The binder covers a surface of helices and loops on a TraR/DksA family transcriptional regulator from Nitratidesulfovibrio. Nonpolar side chains, including tryptophans, valines and methionines, lie there among arginines and acidic residues. All structures and outcomes described here are computed predictions, not measurements.

Target sequence: MREETIAVVRRRLKQEIRDLREALDRWRGLQGVEDASDPERMPDVEGMTYRSWKQRTETRLQVLRATLERLDDEDFGYCDDCGNEIPAARLLAVPTTTRCVHCMSAREERGAQARPMVF

Starting minibinder, 91 residues: SKEEKEEDKKLKELLLKYYKELKKISNKIPDSGFNLPLLLFKISNEPAEEAKKAFITFVKNLIAYDPERMKKVREEDPIFAEAVKFVEENQ

Folding the sequences together gives this model.
Amino acid sequence: MREETIAVVRRRLKQEIRDLREALDRWRGLQGVEDASDPERMPDVEGMTYRSWKQRTETRLQVLRATLERLDDEDFGYCDDCGNEIPAARLLAVPTTTRCVHCMSAREERGAQARPMVF
Amino acid sequence: SKEEKEEDKKLKELLLKYYKELKKISNKIPDSGFNLPLLLFKISNEPAEEAKKAFITFVKNLIAYDPERMKKVREEDPIFAEAVKFVEENQ
């Protein structure tokens, strides 16, 4: 996974950033002045409000931009834990991925066992 | 047309059924980079065809991200299995 894969990931990251910025702008127009009292604001669906959705989307944008900056690192596309190359399909599915599926599964098992058994 | 609006309504109801299953089994699917609230938002607020595309992309990315886990989930959860078949038939 070298230059060609990195180029595809870069294009995907840039497109996702563009799409999320446009979604934020579009839904801001539906909310008017971004005021919760706006009668045209999006309905609360299963506890999700426009403000909550906006906050999560802005956080995602920050992560995407940080990932773009990391694309030039020699270690990009390699698992942080084991150093093995992350498969292109996995990177394209979630471009912000930092671990291979094996190491991620191992962390989840340690978290489940250490999930403070009390909780 | 009235027929197109009724078909769109049925499609959104189906996508919401599948979304609700994904939320119900959320502890069995990867959570990194998979935003269920955003998916619900798109299903609820986008035209039916765009909602369908967003759902298909979400499921395809789940499978590509962790194929072995999603294979097990498909075997264990009939409604998720139905959703994957829907995705396969509508690509």
């Amino acid at each position: 996974m070298r230059e060609e894969t990195i180029a595809v990931v870069r294009r995907r990251l840039k497109q996702e950033i563009r799409d999320l910025r446009e979604a934020l702008d579009r839904w801001r127009g539906l909310q008017g002045v971004e005021d919760a009292s706006d009668p045209e604001r999006m309905p609360d669906v299963e506890g999700m409000t426009y403000r909550s959705w906006k906050q999560r989307t802005e956080t995602r944008l920050q992560v995407l931009r940080a990932t773009l900056e990391r694309l030039d690192d020699e270690d990009f596309g390699y698992c942080d834990d084991c150093g093995n190359e992350i498969p292109a399909a996995r990177l394209l599915a979630v471009p912000t991925t930092t671990r291979c599926v094996h190491c991620m599964s191992a962390r989840e098992e340690r978290g489940a066992q250490a999930r403070p058994m009390v909780f | 047309s009235k027929e197109e609006k009724e078909e769109d309504k049925k499609l959104k109801e189906l996508l919401l059924k599948y979304y609700k299953e994904l939320k119900k089994i959320s502890n069995k699917i990867p959570d990194s980079g998979f935003n269920l609230p955003l998916l619900l938002f798109k299903i609820s607020n986008e035209p039916a065809e765009e909602a369908k595309k967003a759902f298909i992309t979400f499921v395809k990315n789940l499978i590509a991200y962790d194929p072995e886990r999603m294979k097990k989930v498909r075997e264990e959860d009939p409604i998720f299995a139905e959703a994957v078949k829907f995705v396969e038939e509508n690509q």

Each design alters binder residues in the running best, initially the starting sequence, and is compared with it.

R69→H changes a helix 4 arginine that forms a salt bridge with target E108. Predicted binding is far weaker. No reliable complex emerges, perhaps because histidine is too short and too rarely charged to maintain the bridge.

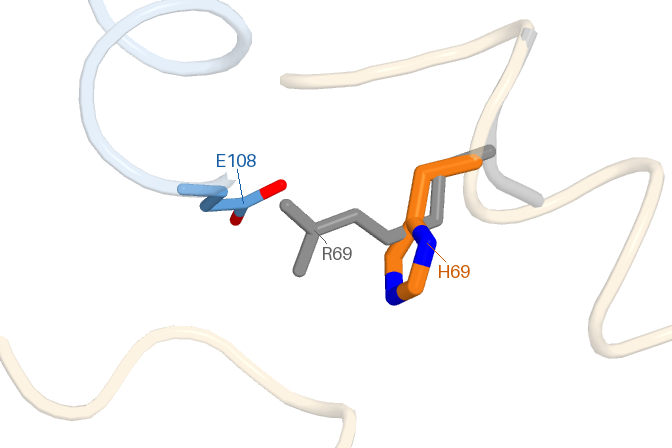
R69→H beside target E108, with the old side chain gray, the new one orange and target residues blue. Here and below, any dashes link polar atoms that lie close in one sampled model; the discussion ignores those that don't recur across predictions.

S32→M alters a loop residue that grazes target V94, while N61→V alters a helix 3 residue resting against target A93. This is a much poorer predicted binder. Its placement is uncertain, and the loss cannot be assigned to either of the more hydrophobic side chains.

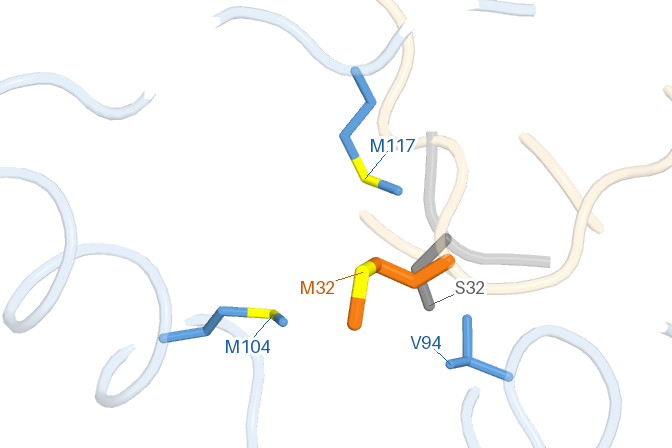
S32→M with target V94, M104 and M117.

In helix 2, L38→K replaces a leucine that brushes target L20 and W53, and F41→Y replaces a ring lying against target W27. The pair is predicted to be very harmful. There is no dependable bound structure, but adding a charge and a hydroxyl may be costly near these nonpolar residues.

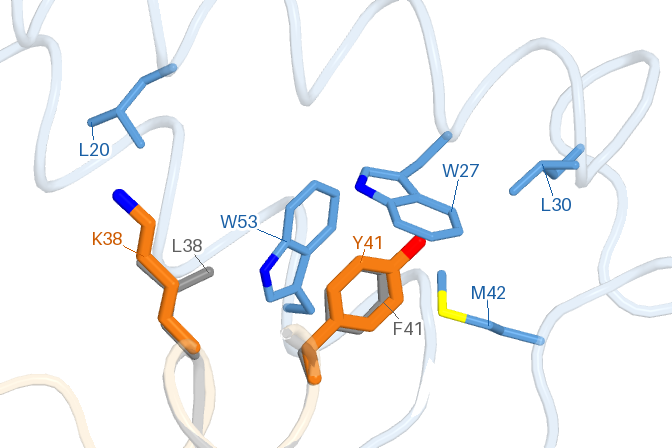
L38→K and F41→Y overlaid on the earlier pose, near target L20, W27 and W53.

R69→N puts an amide in place of the arginine paired with target E108. Predicted binding is much weaker. The binder finds no clear position, and, as with histidine, lost reach and positive charge are the likely cause.

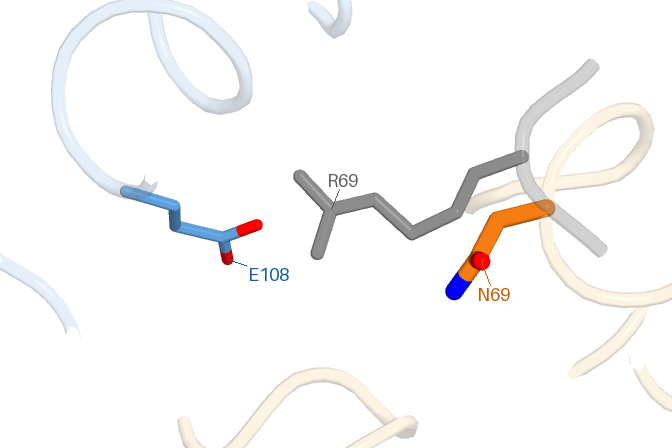
R69→N beside target E108.

A64→E changes a helix 3 alanine that sits against target A89. The result is a far poorer predicted binder. Its contacts cannot be trusted, though a close meeting of alanines plausibly leaves little room for a larger, charged group.

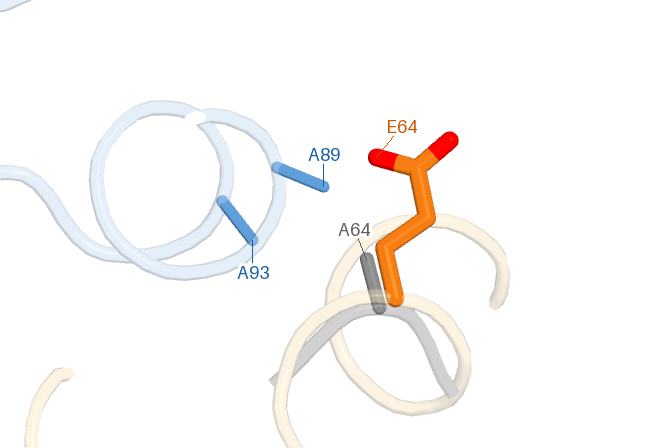
A64→E with target A89 and A93.

N61→D turns the amide next to target A93 into an acid. Predicted binding is essentially unchanged, and the substitution is not kept. D61 retains that contact and adds a salt bridge to target R12, while binder G33 and N45 gain backbone hydrogen bonds to target R60 and R26, respectively. The extra contacts bring no evident benefit, possibly because polar groups must shed water to pair.

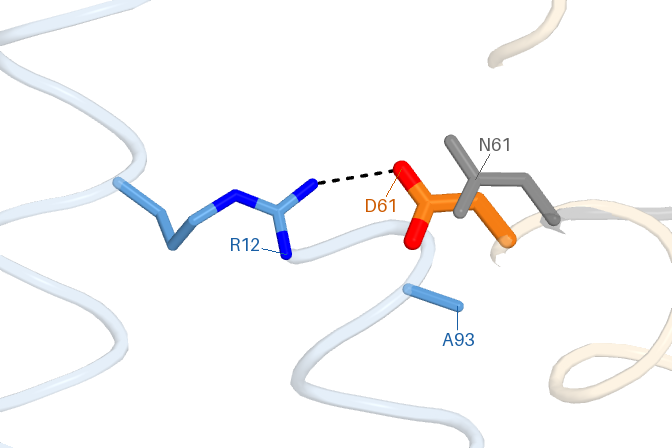
N61→D with target R12 and A93.

L40→K replaces a helix 2 leucine nestled against target loop residues V45 and E46. It is predicted to be highly harmful. No convincing complex forms, suggesting that leucine's nonpolar fit matters more than any attraction between lysine and the glutamate.

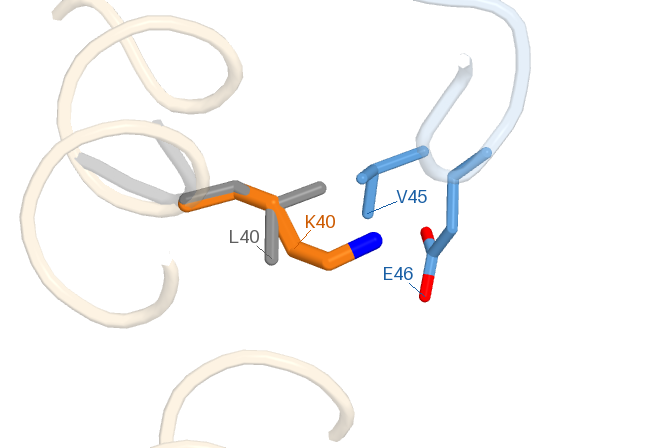
L40→K overlaid on the earlier pose, beside target V45 and E46.

F34→L shrinks a loop side chain that leans on target V94. It is predicted to be harmless but no improvement, so the running best stays. L34 keeps the contact as the binder shifts. Binder P30 meets target E108, binder G33 and N35 hydrogen-bond to target R60 and E16, respectively, and binder P37 leaves target M48. A nonpolar side chain seems sufficient here, even without a ring.

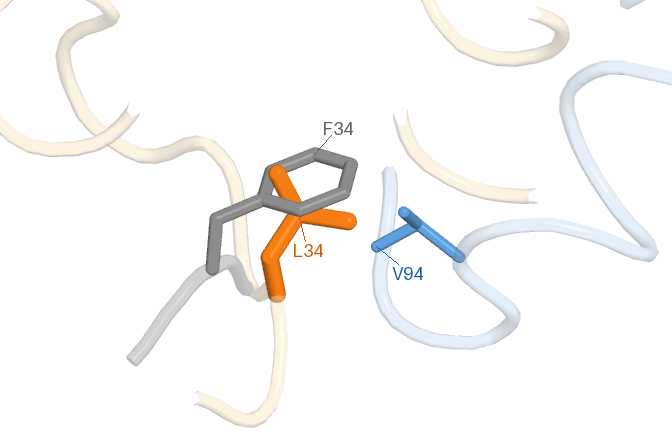
F34→L beside target V94.

L38→R and F41→N replace the leucine lightly touching target L20 and W53 and the phenylalanine against target W27. Predicted binding is far weaker. The binding arrangement is unresolved. This face of helix 2 probably needs nonpolar character, although neither position is tested alone.

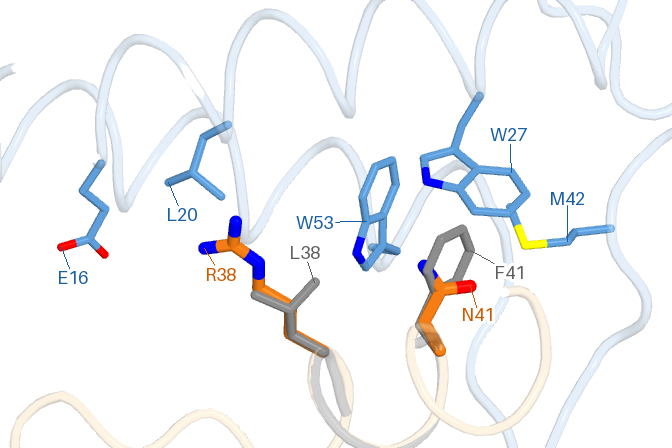
L38→R and F41→N overlaid on the earlier pose, near target L20, W27 and W53.

L38→Y changes that same leucine, and Y65→K removes a helix 3 tyrosine that hydrogen-bonds to target R90 and fits against target R90, V94 and T97. Together they make a much poorer predicted binder, with no trustworthy placement. Losing the tyrosine's network is a plausible cause, but extra bulk at position 38 could also contribute.

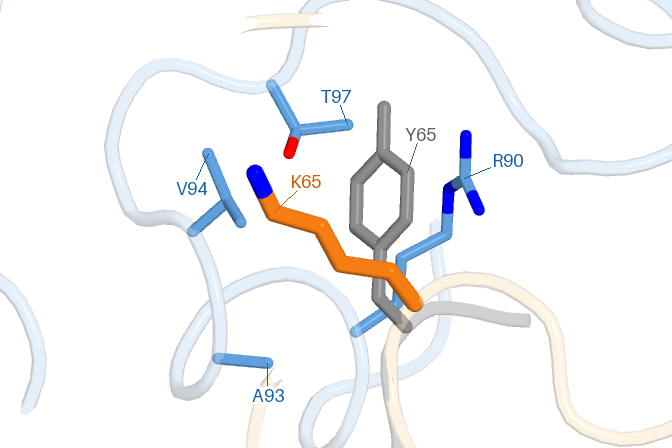
Y65→K overlaid on the earlier pose, among target R90, A93, V94 and T97.

D66→L changes a loop aspartate in contact with target V101. The substitution is predicted to be very harmful and leaves the complex ill-defined. Leucine would seem a natural partner for valine, so the contact does not explain this. Aspartate may help shape the turn between binder helices 3 and 4.

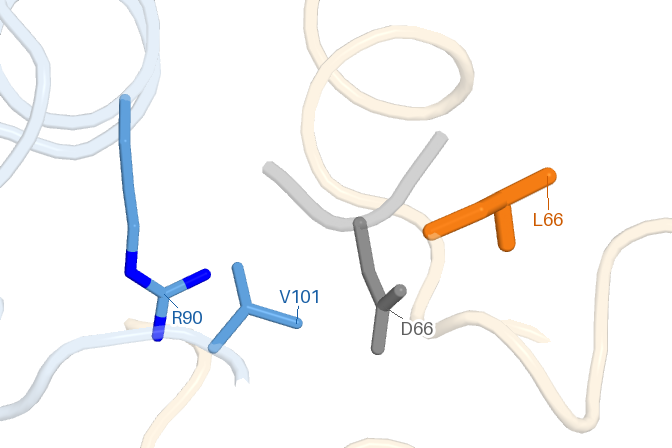
D66→L with target R90 and V101.

P37→Y replaces a helix 2 proline against target M48, and E46→L replaces the binder loop glutamate that pairs with target R26. Predicted binding stays about level, and neither is carried forward. Y37 spreads across target V45, M48 and W53, while L46 touches target R26 without a salt bridge. A gain and a loss may cancel, or both changes may matter little.

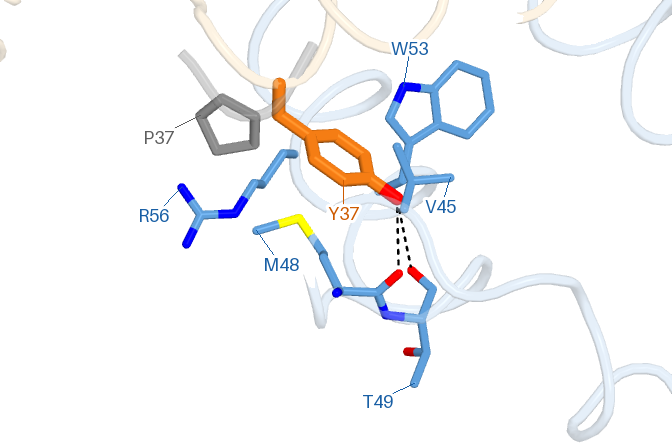
P37→Y among target V45, M48, W53 and R56.

P37→A and D66→M alter the residues touching target M48 and V101, respectively. This design is a far poorer predicted binder. It has no reliable docking position. The earlier leucine result casts suspicion on losing D66, without clearing the alanine.

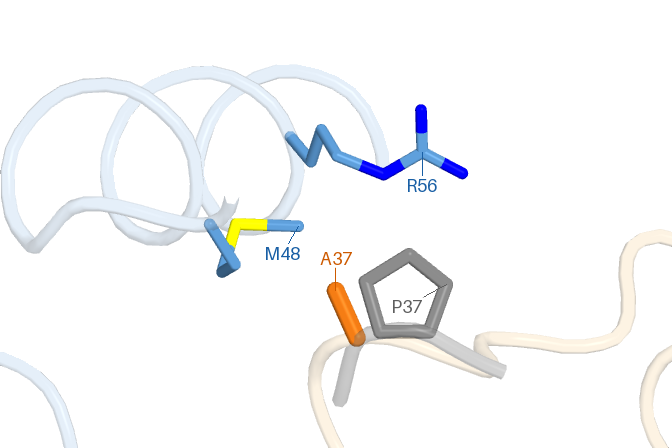
P37→A overlaid on the earlier pose, near target M48 and R56.

P37→D swaps the proline beside target M48 for an acid. Predicted binding is stronger, and this becomes the running best. D37 lies against target M48 and W53 and forms a salt bridge with target R56, while binder N45 gains a backbone hydrogen bond to target R26. Aspartate probably helps by pairing with the arginine while preserving the close fit.

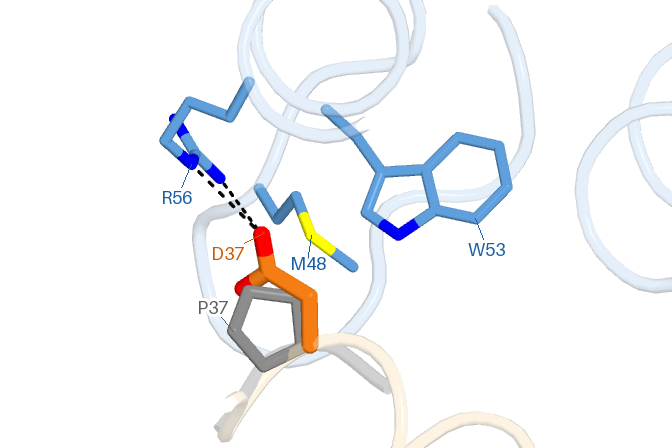
P37→D with target M48, W53 and R56, the old binder overlaid on the new pose.

With D37 in place, N61→L and D66→P change the neighbours of target A93 and V101. The combination is predicted to be severely harmful. No credible complex remains to inspect. Proline may distort the loop, though the leucine could share the blame.

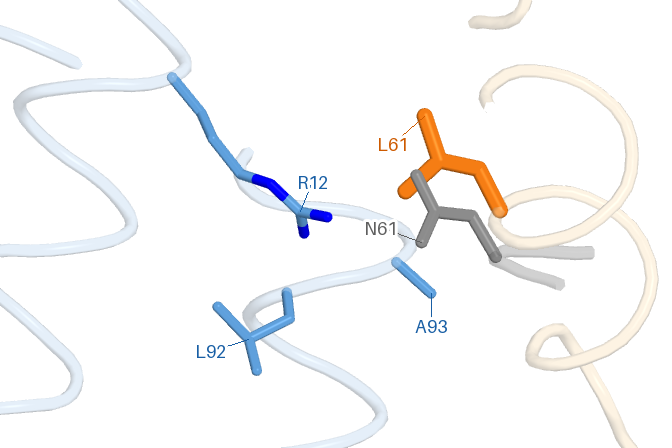
N61→L with target R12, L92 and A93.

N45→F changes the helix 2 residue with a backbone hydrogen bond to target R26, and T57→Q changes a helix 3 residue with no lasting target contact. This is a better predicted binder, and both join the running best. F45 keeps the bond and reaches target L30 and M42, whereas Q57 remains unengaged. Binder P30 also meets target E108, and binder G33 gains a backbone hydrogen bond to target R60. The ring's nonpolar contacts are the likelier explanation, but its effect is not isolated.

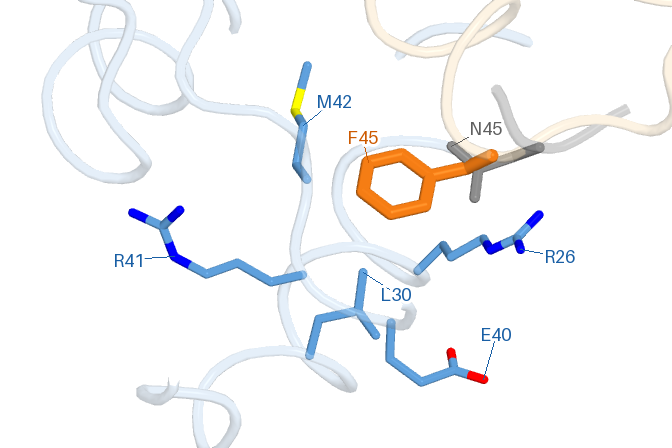
N45→F with target R26, L30 and M42.

K20→Y alters a helix 1 lysine that skims target E46, and G33→W alters the loop glycine bonded to target R60. Predicted binding is much weaker. Y20 hydrogen-bonds to target E46, and W33 keeps the backbone bond while contacting target R60, L64, V94 and P95. However, the binder shifts and its P30 leaves target E108. Accommodating tryptophan may disturb the wider fit, although the tyrosine's part is unknown.

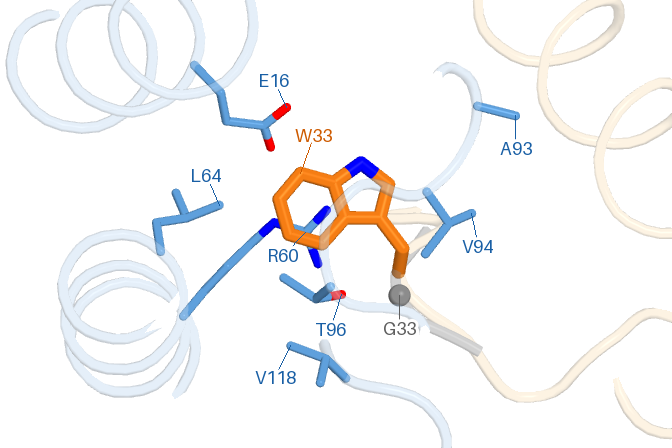
G33→W among target R60, L64 and V94.

K23→D reverses the charge of a helix 1 residue now only just touching target E46, while R69→K changes the partner of target E108. The pair is predicted to be very harmful. D23 makes no persistent contact, and K69 keeps the bridge. Binder Y65 regains target T97, but binder P30 and F45 lose target E108 and M42, respectively. Repulsion between D23 and target E46, or lysine's different geometry, could be responsible.

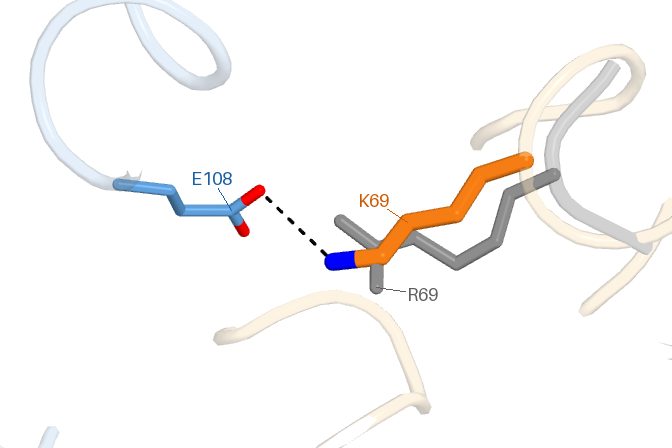
R69→K beside target E108.

I29→M changes a loop residue without a stable target contact, and N61→D changes the asparagine against target A93. Predicted binding is stronger, and both are kept. M29 grazes target E108 as binder P30 loses it, and D61 again adds a salt bridge to target R12 while staying against A93. That bridge is a tempting explanation, but N61→D alone makes little difference in the starting sequence, so the methionine or the intervening substitutions may matter.

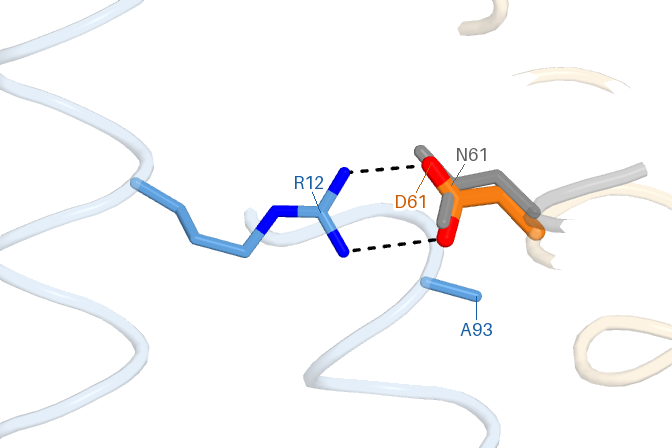
N61→D beside target R12 and A93.

The overall best combines I29→M, P37→D, N45→F, T57→Q and N61→D. It is a far better predicted binder than the start, with a confidently modelled interface.

Its sequence: SKEEKEEDKKLKELLLKYYKELKKISNKMPDSGFNLDLLLFKISFEPAEEAKKAFIQFVKDLIAYDPERMKKVREEDPIFAEAVKFVEENQ

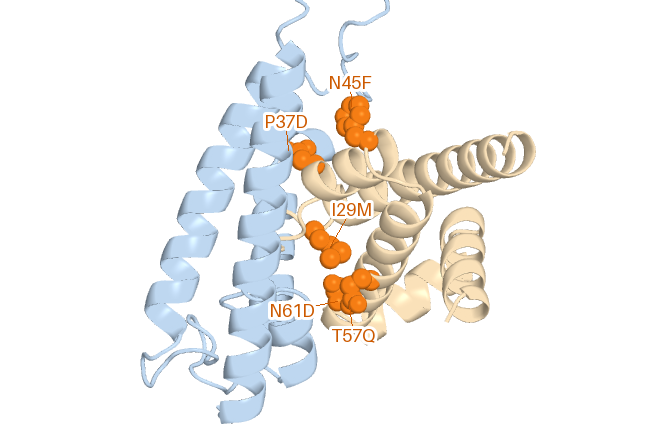
The whole final complex, with the target pale blue, the binder pale orange and side chains that differ from the start as orange spheres.

Against this target, the predictions favor a largely nonpolar helix 2 face: binder L38 near target L20, L40 against target V45, E46 and M48, F41 against target A23, R26 and W27, and F45 against target M42 and V45. Target V94 is covered by binder Y65, which also hydrogen-bonds to target R90, and by phenylalanine or leucine at binder position 34.

They also favor matched charges. The clearest cases are binder D37 facing target R56 and binder R69 facing target E108, with less certain support for binder D61 facing target R12. In the final model, binder K20 and K42 additionally pair with target E46 and D19.

The predictions argue for keeping binder A64 small and retaining D66, and against lysine at position 40 or short, neutral residues at 69. On the less direct evidence of paired substitutions, they also discourage bulk at binder position 33, an acid at 23, hydrophobic residues at 61, loss of Y65, and charged or polar replacements at 38 and 41.